# A nanobody against a strand edge of ribosomal protein bL21

How can a flexible loop hold on to the edge of a β-strand? Such an edge offers backbone hydrogen bonds that water can also make, so a binder has to supply those while fitting the side chains around them. On our target, bL21 from the large subunit of the bacterial ribosome, those side chains were a mixture of hydrocarbon and charge. The binder was a 119-residue nanobody.

Target sequence: MFAILKTGGKQYTVKPGDIIDVEKIEAEKGGTIELKNILAVSDDKKFNIGNPYLDNASVEAEVVDQIRGKKVVVFKRKPKKDYKRKYGHRQYFTKLKVKEIKV

Starting nanobody: QVQLQESGGGLVQAGGSLRLSCAASGITIRHFDKAWYRQTPGKQRERIAIISKPGDAEYVDSVKGRFTISRDDAKNTMYLQMNSLIPEDTAVYYCNLINDTPDFKINFWGRGTQVTVSS

Structure prediction before any mutation:
Amino acid sequence: MFAILKTGGKQYTVKPGDIIDVEKIEAEKGGTIELKNILAVSDDKKFNIGNPYLDNASVEAEVVDQIRGKKVVVFKRKPKKDYKRKYGHRQYFTKLKVKEIKV
Amino acid sequence: QVQLQESGGGLVQAGGSLRLSCAASGITIRHFDKAWYRQTPGKQRERIAIISKPGDAEYVDSVKGRFTISRDDAKNTMYLQMNSLIPEDTAVYYCNLINDTPDFKINFWGRGTQVTVSS
């Protein structure tokens, strides 16, 4: 049994027990999150596709960690007033352990 | 890291009262709906009281009129006042913070505190 979910503009195919890193969700380590934007669910017998989301499906996950990614440097070619001195950009991720696919 | 810590549980005789407290750290409870659950052995955890962010409280019938949920945002603490206790109220009591949005639902749980009501 697997689900396809969408969060942070990205899609993830997940099964119970999977660990995924998603765009930051404002949830603290140790909390439980239920992801509601489920595009599809498949089991041994059928594959249900939403339009775009399934109305009665969700994925329960545990927040394992909040991860600060590596700094990505963004250079501006206009060094005058538009050069903001801010030339680092960090991506933040939420590490989730998938617990259950609810249908 | 978010931690919810219940206190105020214990042994009490029927007809007595207890006040449960749930102190939160690493999170500001003002921004969440707040609830108390209880669980007896062999049964599913049951929500018995909830107070919304604006302060509207709801209760299950079995505790209505006897239990009162409240919060103190300045102390980052929520409470359950339990009056007229009966042996059927014996359970582990959990505090819970809930943020339920169209995209996801977030829960935080305390570790639970035992309440035992003797006859």
């Amino acid at each position: 049994m697997f689900a396809i979910l969408k969060t942070g503009g990205k899609q993830y195919t997940v099964k119970p027990g999977d660990i995924i890193d998603v765009e930051k969700i404002e949830a603290e380590k140790g909390g439980t999150i239920e992801l509601k934007n489920i595009l599809a669910v498949s089991d041994d017998k059928k594959f249900n596709i939403g339009n775009p989301y399934l109305d009665n499906a969700s994925v329960e996950a545990e927040v394992v960690d909040q991860i600060r990614g590596k700094k990505v440097v963004v250079f501006k070619r206009k060094p005058k007033k538009d050069y903001k001195r801010k030339y680092g950009h960090r991506q933040y991720f939420t590490k989730l352990k998938v617990k259950e696919i609810k249908v | 890291q978010v931690q919810l810590q219940e206190s105020g549980g214990g042994l009490v005789q029927a007809g007595g009262s207890l006040r449960l407290s749930c102190a939160a750290s690493g999170i500001t409870i003002r921004h969440f709906d707040k609830a108390w659950y209880r669980q007896t052995p062999g049964k599913q955890r049951e929500r018995i009281a909830i107070i919304s962010k604006p302060g509207d409280a709801e209760y299950v019938d079995s505790v209505k009129g006897r239990f009162t949920i409240s919060r103190d945002d300045a102390k980052n603490t929520m409470y359950l006042q339990m009056n007229s206790l009966i042996p059927e109220d014996t359970a582990v009591y959990y505090c819970n913070l809930i943020n339920d949005t169209p995209d996801f639902k977030i829960n935080f749980w305390g570790r639970g505190t035992q309440v035992t009501v003797s006859s």

Numbering is sequential along each chain, not by an antibody scheme. Every structure and outcome here was computed, and none was confirmed by experiment.

At the start, the binder's CDR3 loop lay along the target's strand, with its Asp103, Lys105 and Asn107 pairing backbone to backbone with target Lys36, Glu34 and Thr32, respectively. Each variant was made from the current lead, the best design up to that point, and compared with it.

## The CDR3 turn beside target Lys36 and Asn37

Consider T101E. Relative to the starting design, predicted affinity was lowered. The binder's Thr101 had made a backbone hydrogen bond to target Lys36, and with glutamate there was no reliable pose to inspect. An acid near a lysine might look attractive, but the short, branched threonine may have suited the turn better.

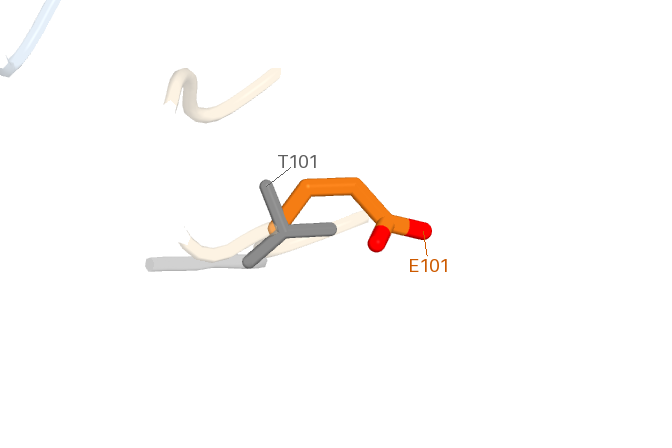
T101E is shown with the old side chain in gray and the new in orange, and no target residue is close enough to appear in the blue used for the target. In every panel, a dashed line is a polar contact in that particular model; the discussion ignores those that don't recur across predictions.

Of the starting design and the D103Y variant, the better predicted binder was the starting design. Besides pairing with the target's backbone, the binder's Asp103 had hydrogen-bonded to target Asn37. The tyrosine variant could not be placed with confidence, so losing that short polar contact was only a possible explanation.

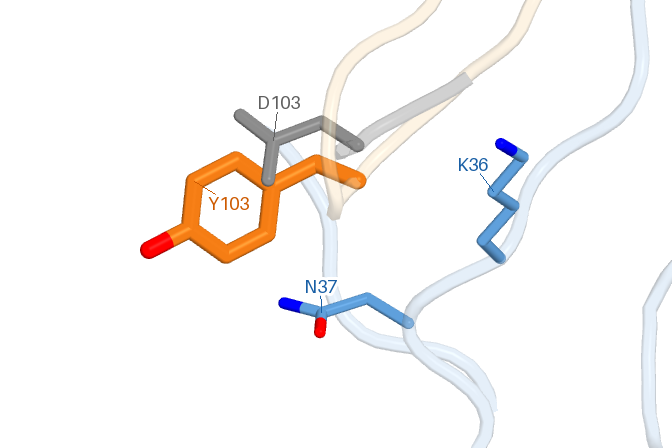
D103Y is shown beside target Lys36 and Asn37.

## The strand face and the neighboring CDR1

For the variant combining F104Y and N107Q, the interface was predicted to bind better, and it became the current lead. The binder's Tyr104 rested against target Ile25, Ile33 and Leu35, as phenylalanine had, and its Gln107 kept the backbone pairing with target Thr32. The contacts did not explain the gain, and this comparison could not assign it to either mutation.

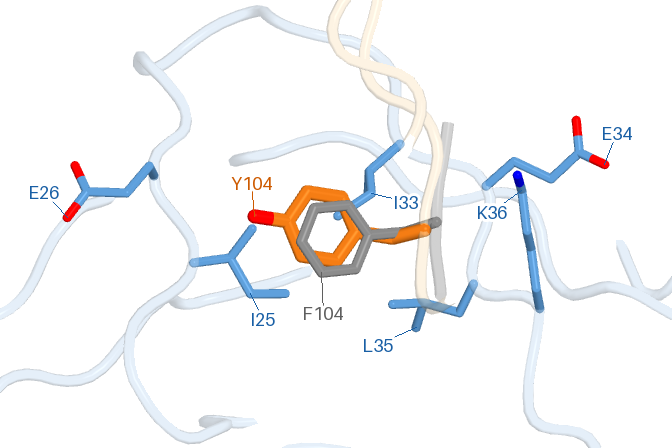
F104Y is shown against target Ile25, Ile33 and Leu35.

Modelling I27D with Y104H suggested poorer binding. The binder's Ile27, in CDR1, had leaned on target Glu28, whereas aspartate made no lasting contact and may have been repelled by it. Histidine at 104 reached the same hydrophobic patch with a smaller, more polar ring. The binder's Val2 also gave way to its Gln1 at Glu28, and its Phe108 left target Gly31. Either mutation could have been responsible.

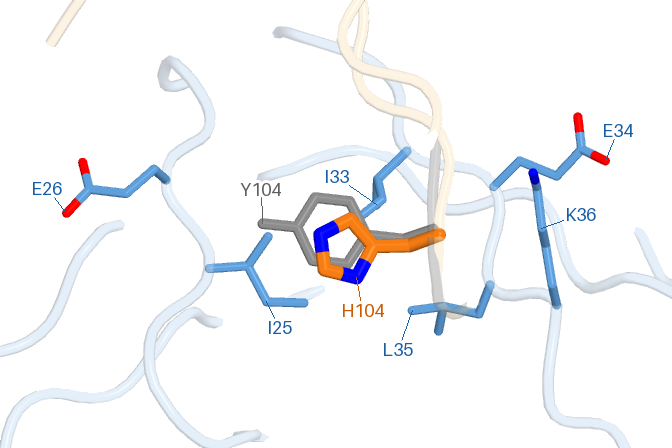
Y104H is shown facing target Ile25, Ile33 and Leu35.

The prediction for F32Y was affinity-enhancing, and this variant took over as the current lead. The binder's Phe32, also in CDR1, had made no steady contact with the target. Tyrosine hydrogen-bonded to target Glu28, so the added hydroxyl, a natural partner for a carboxylate, probably accounted for the gain.

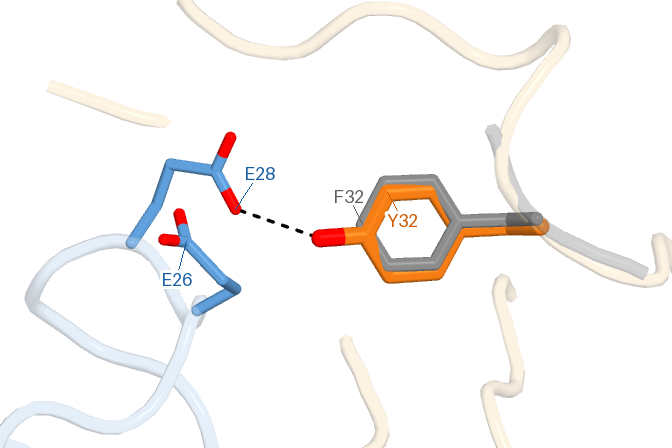
F32Y is shown near target Glu26 and Glu28.

The Y104P variant was predicted to engage the target far less strongly than the current lead did, and it yielded no dependable pose. Proline removed the aromatic ring that had covered target Ile25, Ile33 and Leu35. It also lacks a backbone NH and restricts the chain, which could have disturbed the strand pairing on either side.

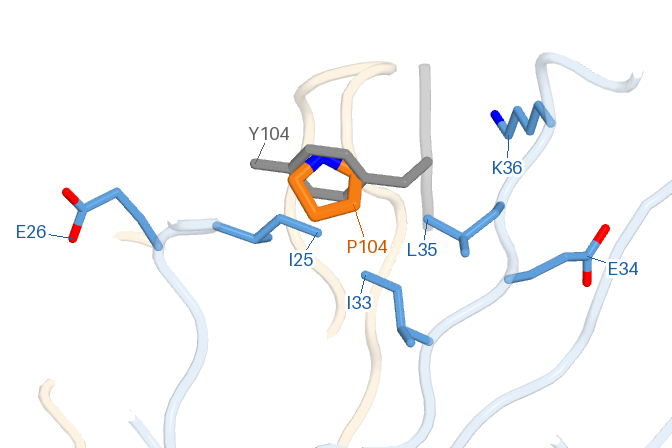
Y104P, laid onto the earlier design's pose, is shown by target Ile25, Ile33 and Leu35.

## Along CDR3, from target Asn37 to Glu28

Consider P102W, D103Y and F108R together. Predicted affinity was about the same, and the current lead stayed. The binder's Pro102 had only grazed the target, while tryptophan there made a backbone hydrogen bond to target Asn37. Tyr103 kept the backbone pairing but lost the bond to Asn37. Arg108 gave up phenylalanine's contact with target Gly30, stayed on Gly31, formed a salt bridge with Glu28 and bonded to the backbone of Thr32.

Meanwhile, the binder's Ile27 and Tyr32 lost target Glu28, and its Ile106 lost target Ala27. Gains and losses may have cancelled. Notice that tyrosine at 103 could be accommodated in this company.

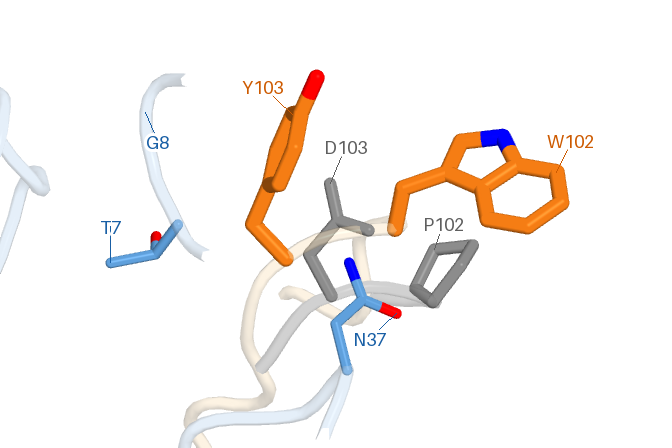
D103Y and P102W are shown with target Thr7, Gly8 and Asn37.

Of the current lead and the Q107N variant, the lead was the better predicted binder. Both amides allowed backbone pairing with target Thr32, but with asparagine the binder's neighboring Ile106 no longer touched that threonine. This reversal isolated the benefit of glutamine, whose extra methylene may have helped the strand settle against the target.

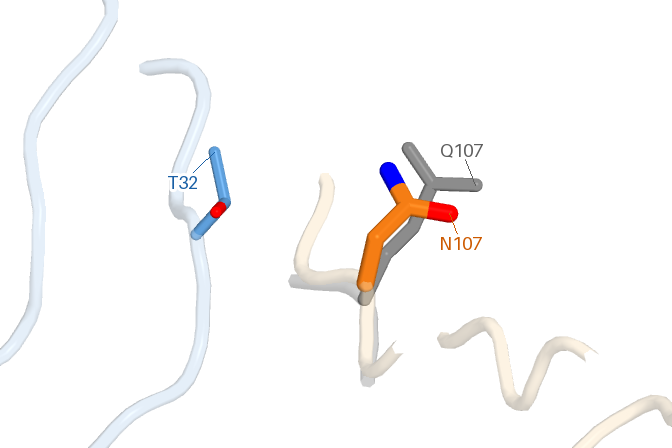
Q107N is shown next to target Thr32.

For the variant carrying D100M, D103L and I106L, the interface was predicted to bind worse. The binder's Asp100 had formed a salt bridge with target Lys36, which methionine merely brushed. Leu103 kept the backbone pairing but had no polar side chain for target Asn37. Leu106 retained target Ala27 and Gly31 while losing Thr32 and Ile33, and the binder's Ile27 came away from target Glu28. These losses could not be separated here.

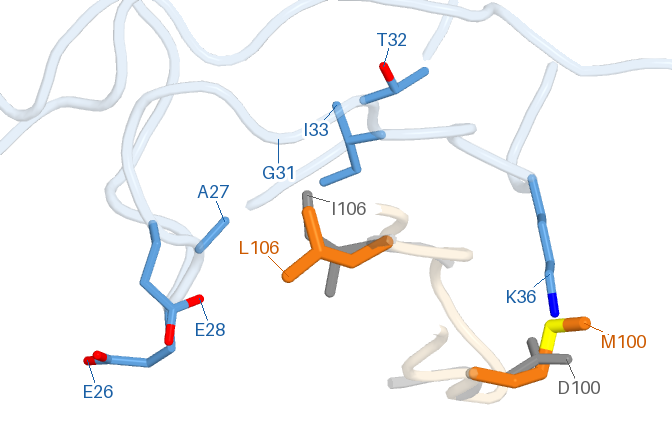
I106L and D100M are shown with target Ala27, Gly31, Thr32, Ile33 and Lys36.

Modelling I106L alone suggested better binding, and it became the current lead. The binder's leucine again touched only target Ala27 and Gly31, where isoleucine had also reached Thr32 and Ile33. The contacts therefore did not explain the gain, although moving the branch away from the backbone may have eased the fit. The previous variant's loss now pointed to replacing one or both aspartates with hydrophobic residues.

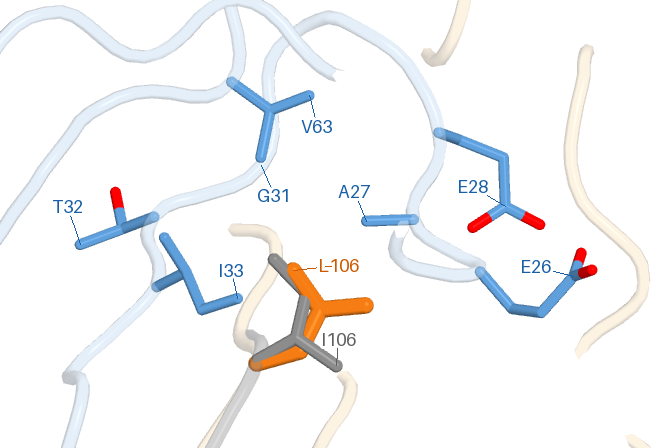
I106L is shown among target Ala27, Gly31, Thr32 and Ile33.

The prediction for D103N, Y104Q and F108W together was strongly affinity-reducing. The binder's Asn103 preserved the hydrogen bonds of aspartate. Its Gln104, however, touched only target Ile33, leaving Ile25 and Leu35, and a polar amide is generally a poor cover for hydrocarbon. The bulkier Trp108 kept target Glu28 and Gly31 but lost Gly30, and the binder's Leu106 slipped off Gly31.

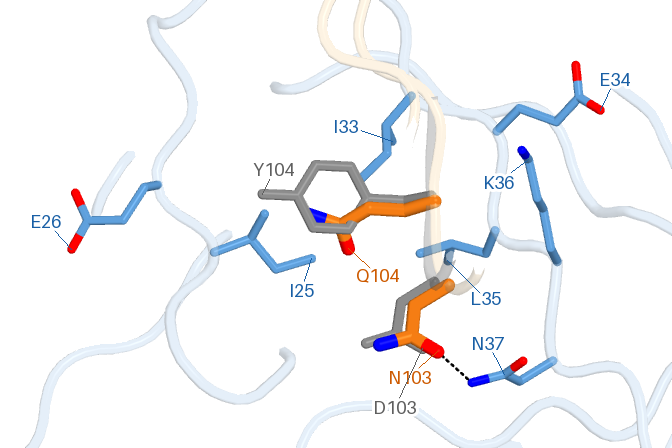
Y104Q and D103N are shown with target Ile25, Ile33, Leu35, Lys36 and Asn37.

The variant with D103N alone was predicted to engage the target about as strongly as the current lead did, and was not kept. Asparagine still paired with the backbone of target Lys36 and hydrogen-bonded to Asn37. A short polar group apparently served here with or without charge, which placed the preceding loss more plausibly at binder position 104, 108 or both.

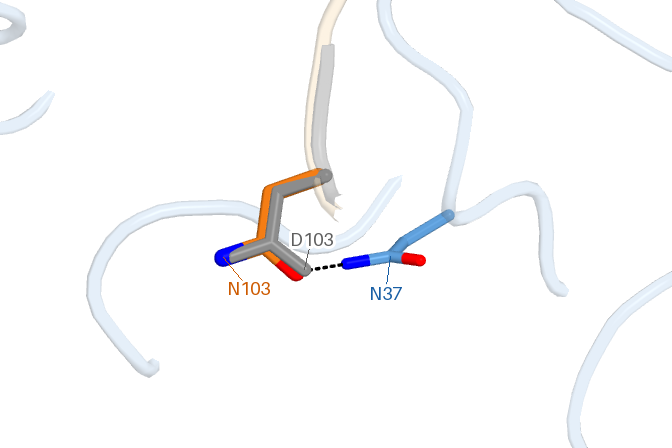
D103N is shown beside target Asn37.

## The strand and the target loop around Glu28

Consider L106P, Q107E and F108Y together. Predicted affinity was greatly lowered, and no trustworthy pose emerged. These binder positions had lain against target Ala27, Glu28, Gly30 and Gly31 and paired with Thr32. Proline could have distorted the strand, and glutamate added negative charge near an acidic surface, but no single mutation could be blamed.

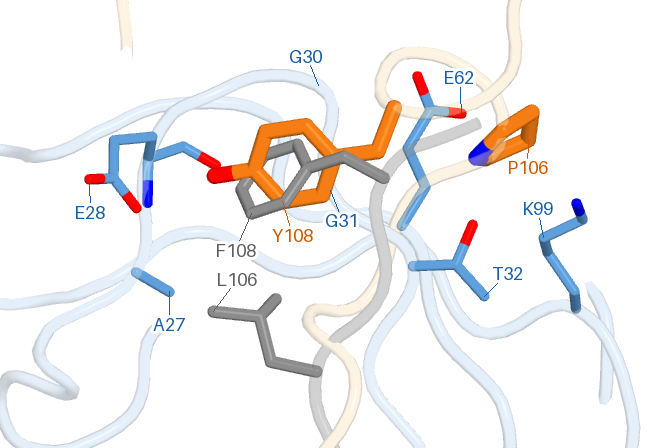
F108Y and L106P, laid onto the earlier design's pose, are shown with target Ala27, Glu28, Gly30, Gly31 and Thr32.

Of the current lead and the F108I variant, the lead was by far the better predicted binder. The binder's Phe108 had spread across target Glu28, Gly30 and Gly31, whereas isoleucine reached only Glu28. The hydrogen bond from the binder's Tyr32 to Glu28 also disappeared. Glycines leave the backbone exposed, and a flat ring probably covered that surface better than a short, branched chain could.

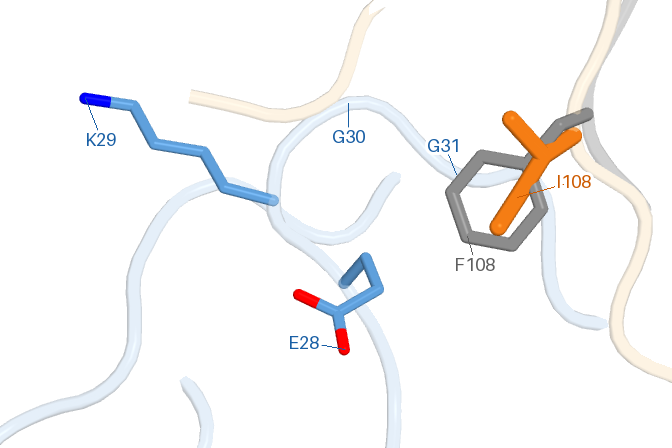
F108I is shown by target Glu28, Lys29, Gly30 and Gly31.

For the Q107H variant, the interface was predicted to bind worse. The binder's backbone pairing with target Thr32 survived, so the contacts offered no explanation. Histidine, like asparagine, had fallen short of glutamine, perhaps because this position suited a longer, more flexible side chain.

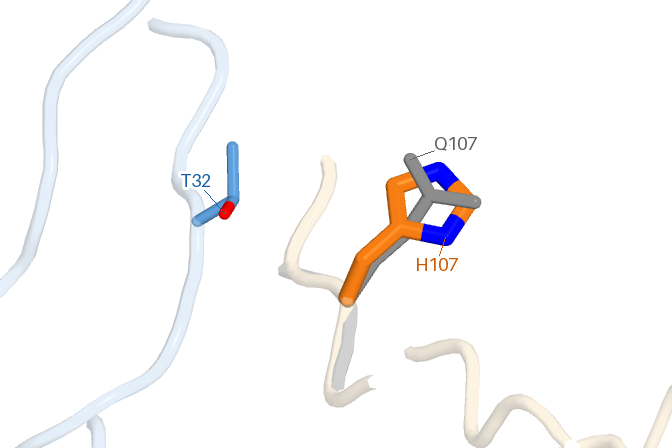
Q107H is shown next to target Thr32.

Modelling T101I, D103K and L106I together suggested much poorer binding. The binder's Ile101 kept the backbone hydrogen bond to target Lys36. Its Lys103 kept the pairing too, but lost target Asn37 and brought positive charge near Lys36. Ile106 regained target Thr32 and Ile33, and the binder's Lys105 now rested against target Glu34. The extra packing did not rescue the variant. Isoleucine at 106 had already fared worse than leucine, though the other mutations may have contributed.

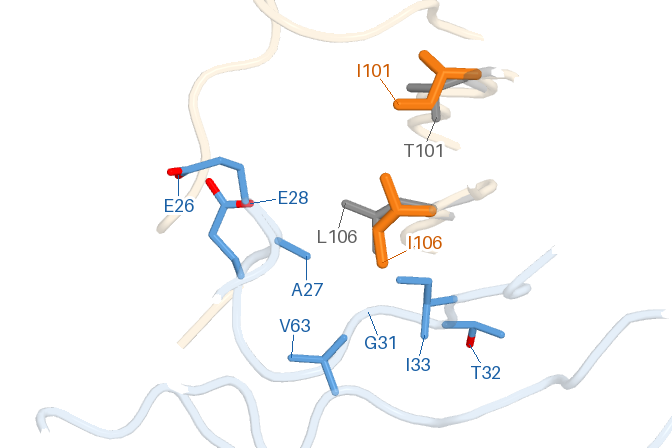
L106I and T101I are shown, with target Ala27, Gly31, Thr32 and Ile33 among the residues drawn.

The prediction for K105R was roughly affinity-neutral, so the current lead kept its lysine. Both binder residues paired backbone to backbone with target Glu34. Since that contact did not use the side chain, one long, positive residue could apparently stand in for the other.

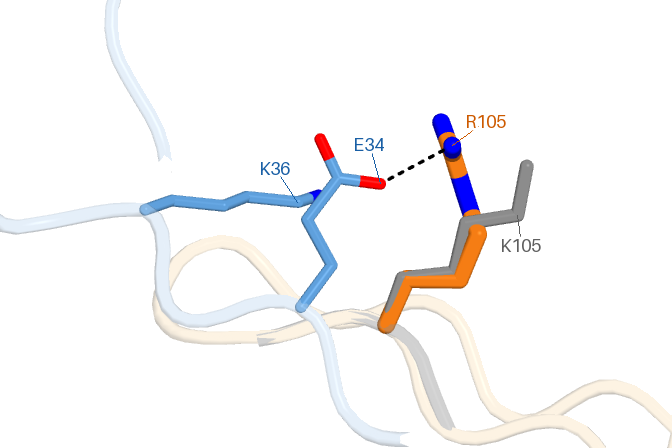
K105R is shown near target Glu34 and Lys36.

The variant combining Y32F, Y104F and F108Y was predicted to engage the target more strongly than the current lead did, and replaced it. The binder's Phe32 gave up the hydrogen bond to target Glu28, and its Ile27 lost contact there too. Phe104 covered the same hydrophobic patch as tyrosine had. Tyr108 kept target Glu28, Gly30 and Gly31 and added a hydrogen bond to the backbone of Glu28. That bond was a plausible source of the gain, but no variant isolated it.

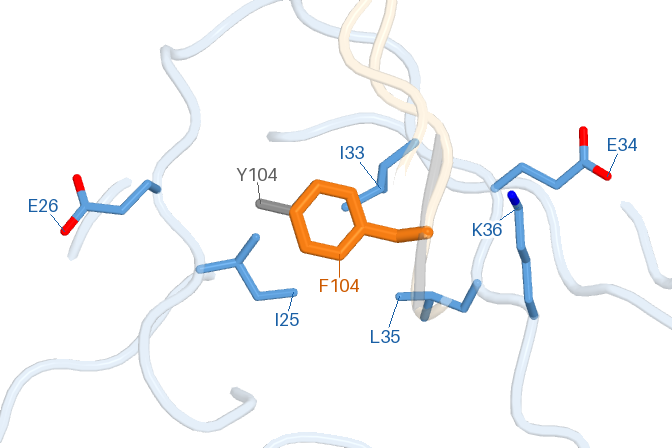
Y104F is shown against target Ile25, Ile33 and Leu35.

## The interface as a whole

That last variant was the best overall. It had a confidently modelled interface and was predicted to bind far better than the starting design, from which it differed only by I106L, N107Q and F108Y.

Final nanobody: QVQLQESGGGLVQAGGSLRLSCAASGITIRHFDKAWYRQTPGKQRERIAIISKPGDAEYVDSVKGRFTISRDDAKNTMYLQMNSLIPEDTAVYYCNLINDTPDFKLQYWGRGTQVTVSS

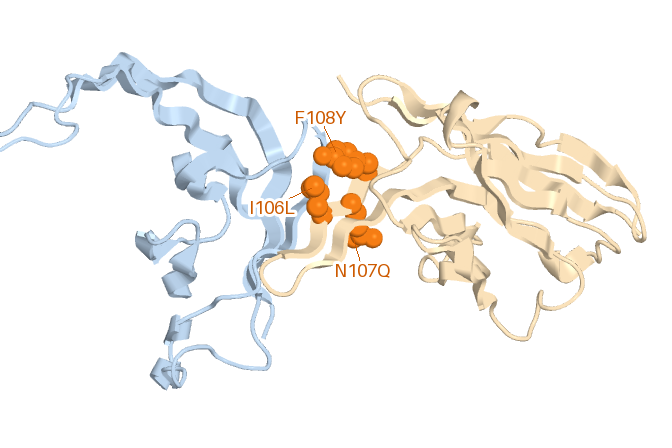
The whole final complex is shown with the target in pale blue, the binder in pale orange and the side chains that differ from the start as orange spheres.

So what did this target want? The predictions favored a CDR3 strand whose positions 103, 105 and 107 paired with the backbone of target Lys36, Glu34 and Thr32. They favored phenylalanine or tyrosine at binder position 104, over target Ile25, Ile33 and Leu35, and again at 108, over the target's Glu28 and glycines, where tyrosine could add a hydrogen bond. Between those rings, leucine was preferred at 106 and glutamine at 107, while 105 accepted lysine or arginine.

At the binder's turn, the predictions favored keeping Asp100 opposite target Lys36, threonine at 101, and aspartate or asparagine at 103 for target Asn37. Tyrosine at binder position 32 helped in one setting but was absent from the best design. The predictions argued against proline within the strand, glutamate at 101 and isoleucine at 108. With less certainty, since these came only in combinations, they also disfavored histidine or glutamine at 104 and hydrophobic replacement of both aspartates.